# Reshaping a nanobody against a YgiT-type zinc finger protein

An aspartate on a loop of the target sat between two kinds of surface: a nonpolar patch of leucine and proline side chains, and a helix bearing glutamates. This was the site addressed by a 115-residue nanobody on a YgiT-type zinc finger protein from Chloroflexota. All structures and binding effects described here were computed, and none was measured in a laboratory.

Target sequence: MSMCEYCDTNESQVLKRVTVTRQRHGQWYIFEDVPALVCPHCGHRYFDAEVLEAMESRMRDMPADARAVTAYAISLSEKTA

Starting nanobody: QVQLVESGGGLVQAGGSLRLSCAASGFTDSISYAYWYRQAPGKEREWVAAIHWRLGSTEYADSVKGRFTISRDNAKNTVYLQMNSLKPEDTAVYYCYVIAGDVYWGQGTQVTVSA

This is the structural model for those sequences.
Amino acid sequence: MSMCEYCDTNESQVLKRVTVTRQRHGQWYIFEDVPALVCPHCGHRYFDAEVLEAMESRMRDMPADARAVTAYAISLSEKTA
Amino acid sequence: QVQLVESGGGLVQAGGSLRLSCAASGFTDSISYAYWYRQAPGKEREWVAAIHWRLGSTEYADSVKGRFTISRDNAKNTVYLQMNSLKPEDTAVYYCYVIAGDVYWGQGTQVTVSA
Repeated sequence: MSMCEYCDTNESQVLKRVTVTRQRHGQWYIFEDVPALVCPHCGHRYFDAEVLEAMESRMRDMPADARAVTAYAISLSEKTA
Repeated sequence: QVQLVESGGGLVQAGGSLRLSCAASGFTDSISYAYWYRQAPGKEREWVAAIHWRLGSTEYADSVKGRFTISRDNAKNTVYLQMNSLKPEDTAVYYCYVIAGDVYWGQGTQVTVSA
């Protein structure tokens, strides 16, 4: 059985597909359907090195089918007055 | 050269079974995850099942739970999909997908389930 390094559970980690955001050189990327092993007790996400490398490769060599999305940068310290 | 070759597709009557195989070769990185996706005509490609290669942990789309089983044979570098209790709604091209330092897709194998 897998054990979580962040809590004392002996419950096995569960494979899930998660959304991950990354920022590189001022550009934001949203990765959908990223596989992770997730602790069912505390929710900590474990990513294999090979998965992280695949994400890095996609940022270096953007696939032709990538979708552009719009995001808003919202400041909580706005000085509009 | 990295190759993923799917096989085992075909025509089967509803309620029948098929076993798909995906033979992986040419990888220099360790396989991290293997998946099956499917795409029916006029629909978007959808995830079906996933397996963590080292640990063997699996997950399934709700529409196939209890009917499909993903597995792998580490010695043969092959991932399988055992499909039981097939329904016409399972008709699609099934694609093998592997994460191993990059992402790789197979060319697909056709599964047709007749009523």

Numbering runs sequentially along each chain, without an antibody scheme. Residues belong to the nanobody unless marked as the target's.

In the starting model, Ser32 of the first binding loop (CDR1) and His52 of CDR2 both hydrogen-bonded to that aspartate, target Asp48. Tyr33, Tyr35, Ala50, His52, Glu59 and Ile99 together covered target Leu15, Pro35, Leu37 and Val51. In CDR3, Gly101 made backbone hydrogen bonds with target Glu50 and Ala54.

## Candidate 1

When p.Ser57Leu, p.Gly101Tyr and p.Asp102Glu were introduced, the predicted complex was tighter. Tyr101 traded glycine's backbone bonds for packing against target Glu50 and Glu53. Glu102, a carbon longer than aspartate, reached target Ser57 with a hydrogen bond, while Leu57 in CDR2 remained loosely engaged. No change could be credited alone, and all three passed into the parent, the best design so far.

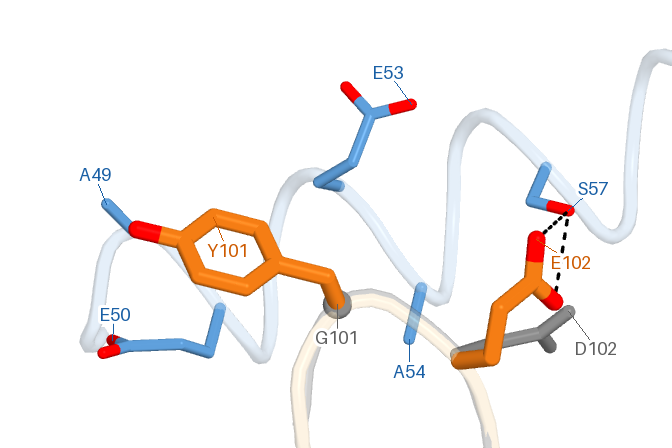
Close-up of p.Gly101Tyr and p.Asp102Glu near target Glu50, Glu53 and Ser57, with old side chains gray, new ones orange and target residues blue. Only one of the repeated predictions is pictured each time, with dashes for its possible hydrogen bonds; the description keeps to bonds found in a majority of the models.

## Candidate 2

As far as predicted binding went, p.His52Asp, p.Arg54Lys and p.Glu102Asp were highly detrimental. In the parent, His52 bonded to target Asp48, Arg54 formed salt bridges with target Asp48 and Glu50, and Glu102 bonded to target Ser57. The variant could not be placed reliably, but an aspartate facing target Asp48 suggested charge repulsion. The parent was kept.

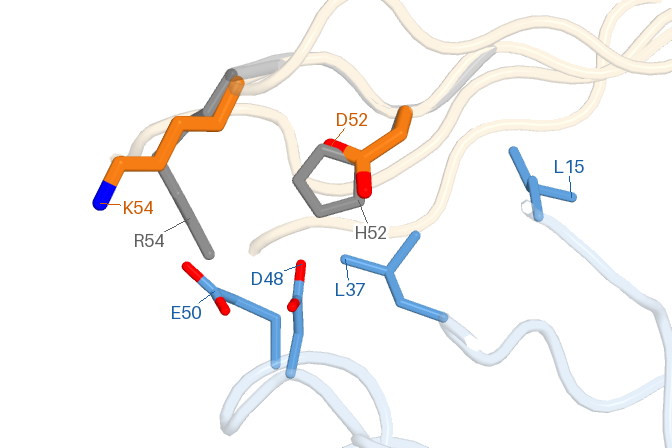
The p.His52Asp and p.Arg54Lys changes laid onto the parent's pose, near target Leu37, Asp48 and Glu50.

## Candidate 3

The p.Ser30Gly variant was predicted to associate about as readily as the parent and was not adopted. Removing this CDR1 hydroxyl reduced a hydrogen bond with target Glu50 to a faint contact. The bond apparently contributed little, as often happens when water can satisfy the same groups.

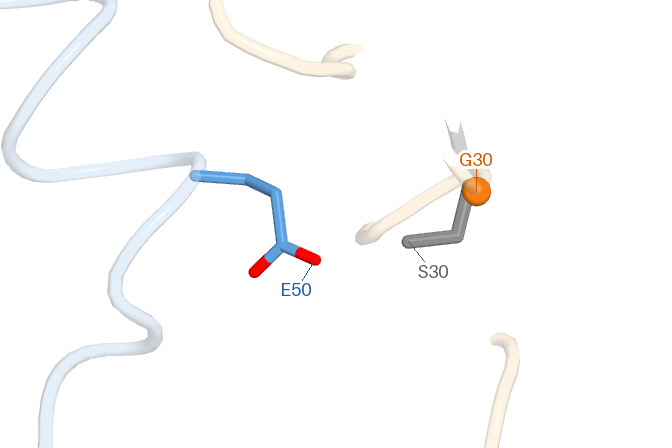
The p.Ser30Gly change beside target Glu50.

## Candidate 4

With p.Leu57Pro, modelled target engagement improved. Leucine had only skimmed target Ser2, Gln13, Leu15 and Leu37, whereas proline settled against target Leu37. Its compact nonpolar ring probably suited that patch and may also have steadied CDR2 by restricting the backbone. This candidate became the parent.

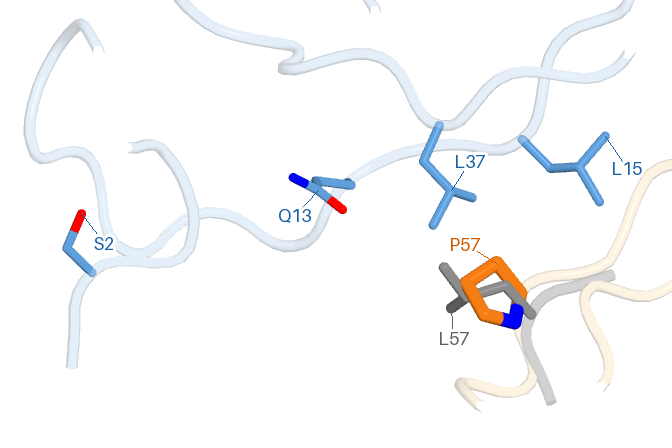
The p.Leu57Pro change among target Ser2, Gln13, Leu15 and Leu37.

## Candidate 5

Predicted affinity following p.Tyr35Arg, p.His52Trp and p.Arg54His turned out far lower, so the parent stayed. No dependable arrangement emerged. Tyr35 had rested on target Pro35, and the other two residues had held target Asp48. Tryptophan may have been too bulky at 52, and a mostly neutral histidine would poorly replace the salt bridges of Arg54.

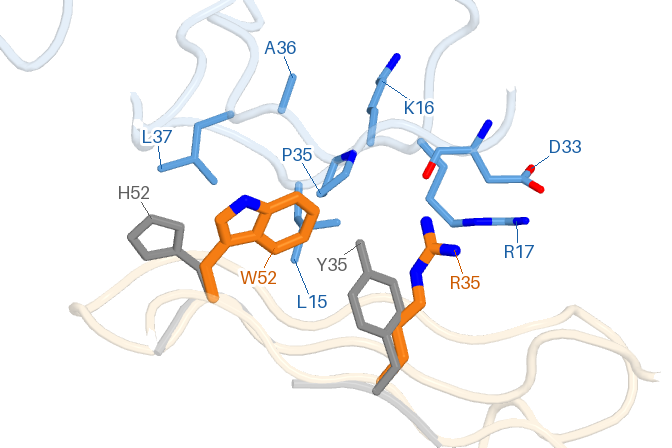
The p.His52Trp and p.Tyr35Arg changes overlaid on the parent's pose, near target Arg17, Pro35 and Leu37.

## Candidate 6

Placed in the parent, p.Ser30His, p.Ser32His and p.Ala100Lys seemed strongly unfavorable to predicted binding and were discarded. All three enlarged small residues near target Glu50, including Ser32, which had bonded to target Asp48. Crowding was a plausible cause, although the model was too uncertain to show new contacts.

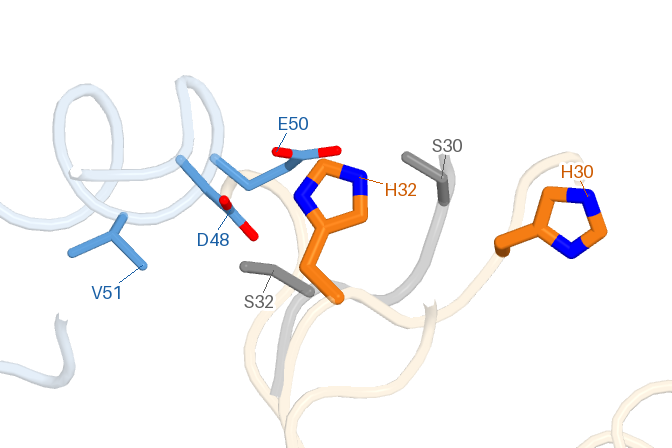
The p.Ser32His and p.Ser30His changes superimposed on the parent's pose, beside target Asp48, Glu50 and Val51.

## Candidate 7

When p.Ser30Arg, p.Leu55His and p.Ala100Leu were introduced, the computed complex was much weaker, and the parent remained. Ser30 had bonded to target Glu50, with Ala100 grazing the same residue and Leu55 grazing target Leu37. These modest contacts did not explain so large a loss, and the variant's own position was unresolved.

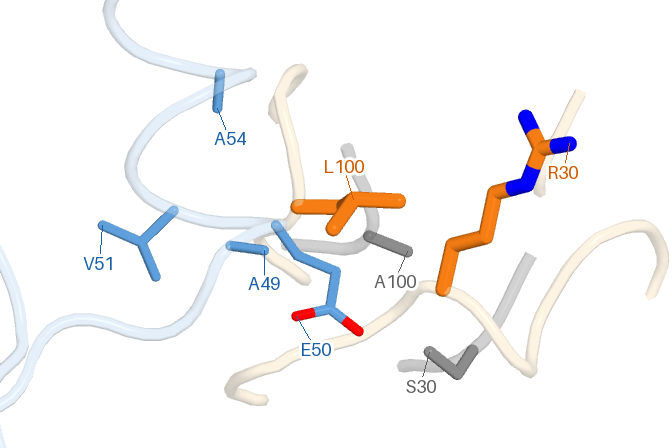
The p.Ser30Arg and p.Ala100Leu changes laid onto the parent's pose, near target Glu50, Val51 and Ala54.

## Candidate 8

For predicted binding, p.Ser32Gln, p.Tyr33Ile and p.His52Asn were severely detrimental and were dropped. The set altered both hydrogen-bond partners of target Asp48 and removed the ring spanning target Leu15, Pro35 and Val51. Glutamine and asparagine can donate hydrogen bonds, but perhaps lacked the required geometry. No trustworthy structure was available to check this.

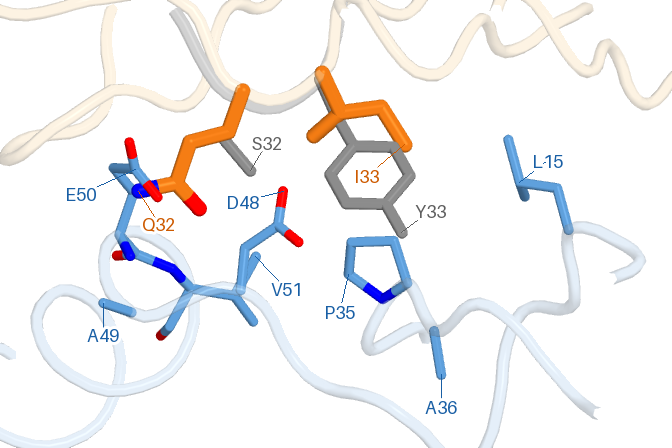
The p.Tyr33Ile and p.Ser32Gln changes overlaid on the parent's pose, near target Leu15, Pro35, Asp48 and Val51.

## Candidate 9

The variant carrying p.Ala50Tyr, p.Pro57Ile and p.Ala100Ser was expected to associate far less readily and was set aside. Its placement was uncertain. Ala50 had fitted against target Leu15, possibly leaving no room for tyrosine. The proline that met target Leu37 was also gone, while Ala100 had been only marginally involved.

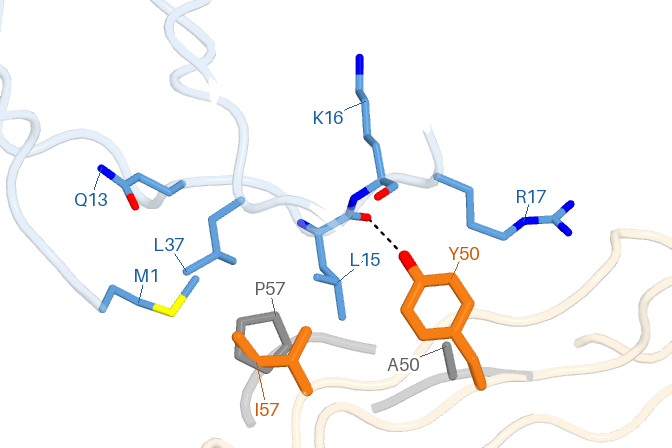
The p.Ala50Tyr and p.Pro57Ile changes near target Leu15, Arg17 and Leu37.

## Candidate 10

With p.Tyr35Gln, p.Glu59Gly and p.Tyr101Arg, predicted engagement improved, giving a new parent. Arg101 kept the packing against target Glu50 and Glu53 and regained a backbone hydrogen bond to target Ala54. Its positive charge plausibly suited that acidic helix.

Gln35 and Gly59 loosened their contacts with target Pro35 and Leu15, respectively, while Ser32 and His52 gained packing against target Asp48. Trimming one area may have let another sit closer, though the changes were not tested separately.

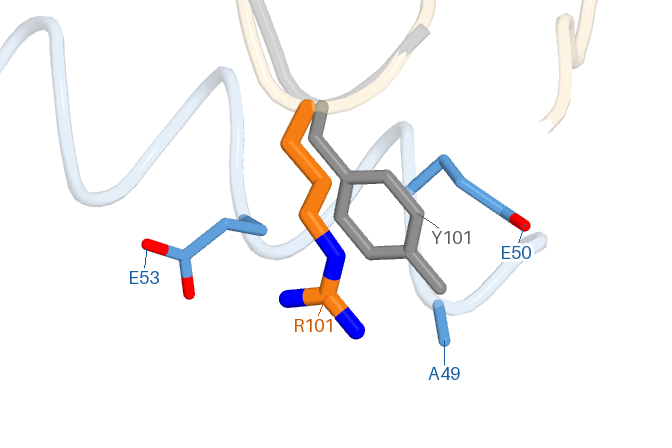
The p.Tyr101Arg change beside target Ala49, Glu50 and Glu53.

## Candidate 11

Computed affinity following p.Tyr33Phe, p.Ala50Tyr and p.Ile99Trp turned out much lower, and none was retained. The original residues had together covered target Leu15, Pro35 and Val51. No reliable complex emerged, but large rings at 50 and 99 may have overfilled this area. Tyr50 had now appeared in two poor candidates, though never alone.

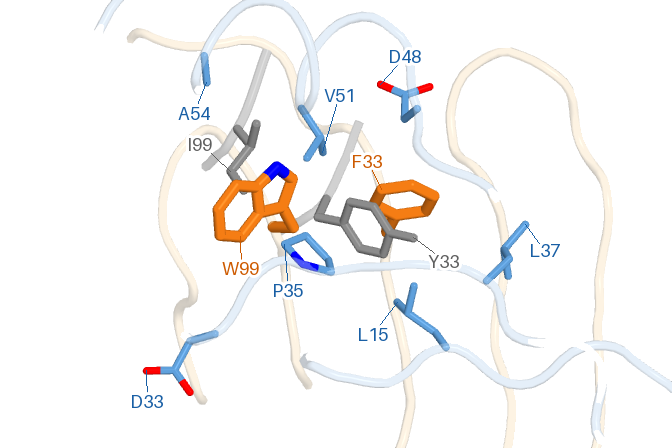
The p.Tyr33Phe and p.Ile99Trp changes near target Leu15, Pro35 and Val51.

## Candidate 12

Together, p.Ser30His, p.Leu55Ile and p.Val103Lys seemed unfavorable to modelled binding, so the parent stood. His30 stayed peripheral, and residue 55 shifted from target Met1 to target Leu37. Lys103 in CDR3 leaned on target Ala54 but brought a positive charge near target Arg58, a likely repulsion. Elsewhere, Arg54 lost its salt bridge to target Glu50, Ile99 its packing with target Val51, and Arg101 its packing with target Glu53.

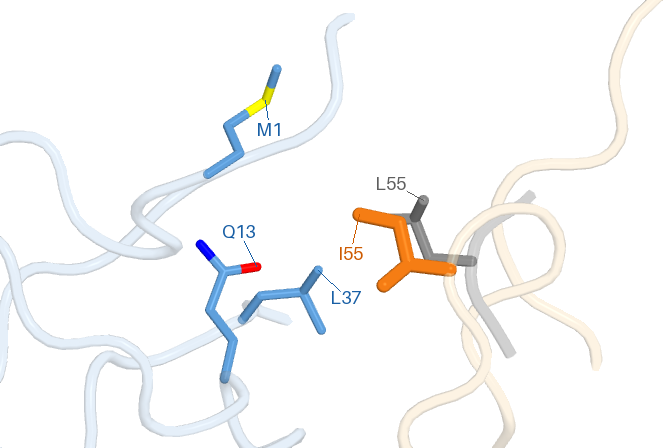
The p.Leu55Ile change among target Met1, Gln13 and Leu37.

## Candidate 13

When p.His52Leu, p.Arg54Val and p.Gly56Val were introduced, the predicted complex was far weaker, and the set was rejected. Its geometry was unresolved, but nonpolar side chains could not replace the hydrogen bond and salt bridges that His52 and Arg54 had offered the target's acids. Gly56 had made no steady contact, though valine there might have strained CDR2.

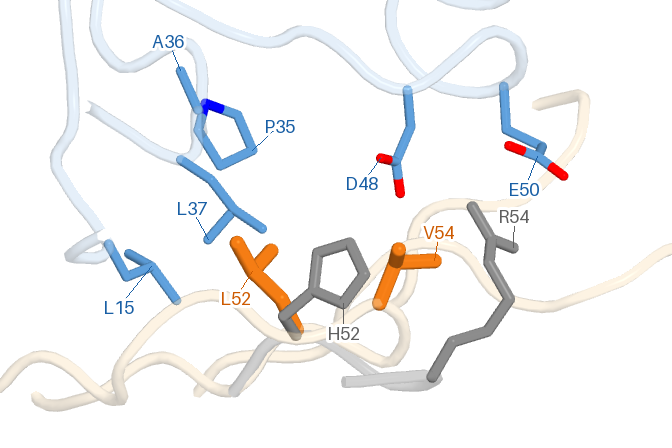
The p.His52Leu and p.Arg54Val changes laid onto the parent's pose, near target Leu37, Asp48 and Glu50.

## Candidate 14

As far as predicted binding went, p.Ser32Ala was roughly neutral, and serine was kept. Alanine still nestled against target Asp48 but gave up the hydrogen bond to it, along with packing against target Glu50. Small size may therefore have mattered more here than the hydroxyl.

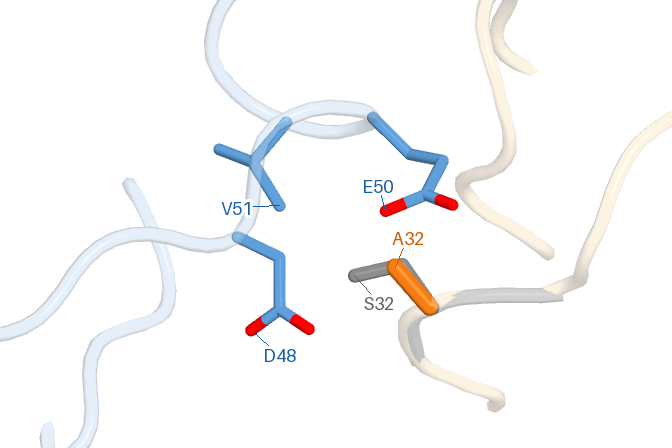
The p.Ser32Ala change beside target Asp48, Glu50 and Val51.

## Candidate 15

The p.Gln35Phe variant was predicted to associate far less readily and went no further. Gln35 had only brushed target Arg17 and Pro35, and the variant could not be positioned with confidence. Bulk alone was a poor explanation, since earlier parents had carried tyrosine here. The position may have needed a polar group, which glutamine and tyrosine both supply.

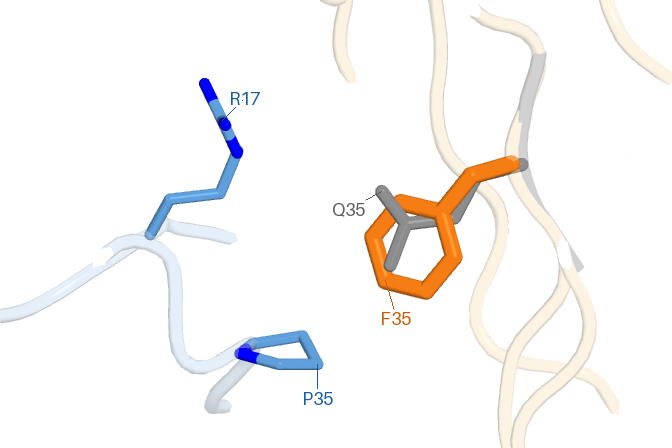
The p.Gln35Phe change overlaid on the parent's pose, beside target Arg17 and Pro35.

## Candidate 16

With p.Glu102Asp, computed engagement was comparable to that of the parent, which kept its glutamate. The shorter side chain lost the hydrogen bond to target Ser57 and lay only loosely against target Ala54 and Ser57. That bond appeared dispensable, which pointed to the CDR2 changes as the likelier trouble in candidate 2.

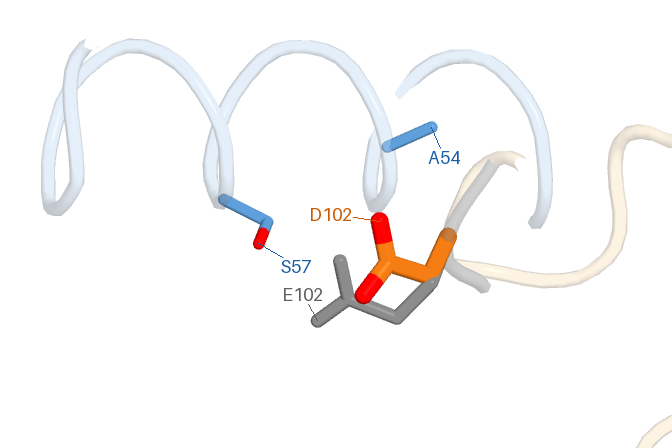
The p.Glu102Asp change near target Ala54 and Ser57.

## Candidate 17

Predicted affinity following p.Ser32Ala, p.Arg54Gly and p.Thr58His turned out far lower, leaving the parent in place. The model gave no dependable contacts. Because Ala32 had been tolerated alone, suspicion fell on losing the Arg54 salt bridges to target Asp48 and Glu50, on enlarging residue 58 beside target Leu15, or on both.

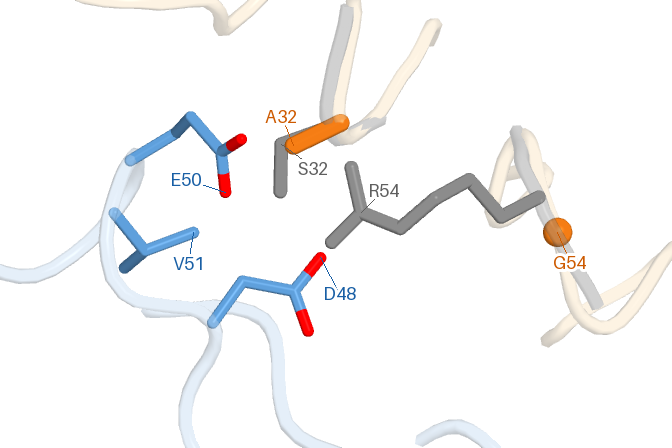
The p.Ser32Ala and p.Arg54Gly changes superimposed on the parent's pose, near target Asp48, Glu50 and Val51.

## Candidate 18

Placed in the parent, p.Thr58Phe seemed strongly unfavorable to predicted binding and was not kept. Phenylalanine pressed against target Leu15, which threonine had scarcely reached. Leu55 also gained packing with target Leu37, and Arg101 a salt bridge to target Glu53. However, Ala50 lost its packing with target Leu15, as did His52 with target Leu37 and Asp48. The new ring had apparently displaced contacts worth more than those it added.

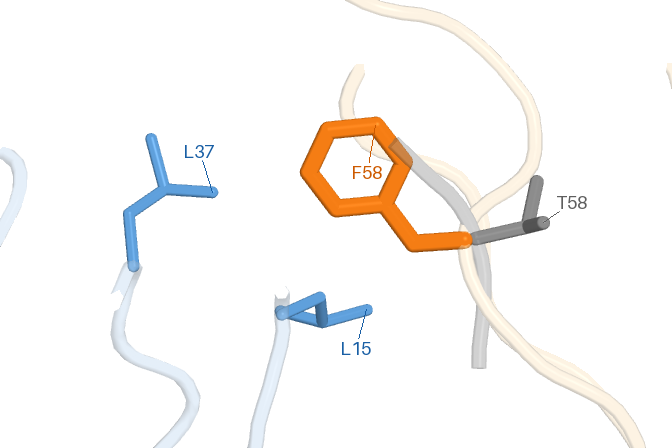
The p.Thr58Phe change beside target Leu15 and Leu37.

## The resulting design

Candidate 10 was the best overall, with far better predicted binding than the start and a confidently modelled interface. Relative to the starting nanobody, it carried p.Tyr35Gln, p.Ser57Pro, p.Glu59Gly, p.Gly101Arg and p.Asp102Glu.

Final nanobody: QVQLVESGGGLVQAGGSLRLSCAASGFTDSISYAQWYRQAPGKEREWVAAIHWRLGPTGYADSVKGRFTISRDNAKNTVYLQMNSLKPEDTAVYYCYVIAREVYWGQGTQVTVSA

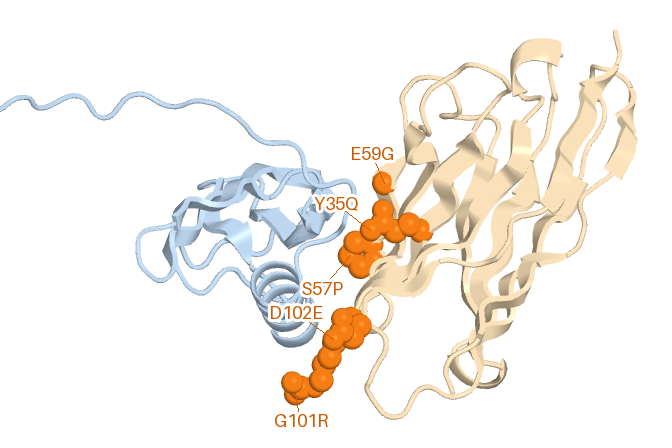
The whole final complex, with the target pale blue, the nanobody pale orange and side chains that differ from the start as orange spheres.

## What this target wanted from a binder

At target Asp48 and Glu50, the predictions favored hydrogen bonding from His52, positive charge from Arg54 and a small residue at 32. Every candidate replacing His52 or Arg54 fared far worse, although each also carried other changes.

Across target Leu15, Pro35, Leu37 and Val51, they favored a close nonpolar fit from aromatic Tyr33, small Ala50, Pro57 and Ile99. Of these, only the proline's benefit was shown in isolation. The preferred design also set framework Trp47 against target Arg17, Leu55 against target Met1 and Arg101 along the acidic helix, with polar Gln35 and tiny Gly59 in light contact.

The hydrogen bonds from positions 30, 32 and 102 each appeared optional. The predictions argued against phenylalanine at 35 or 58 and, more tentatively, against bulk at 32, 50 or 99, an acid at 52, and a positive charge at 103 near target Arg58.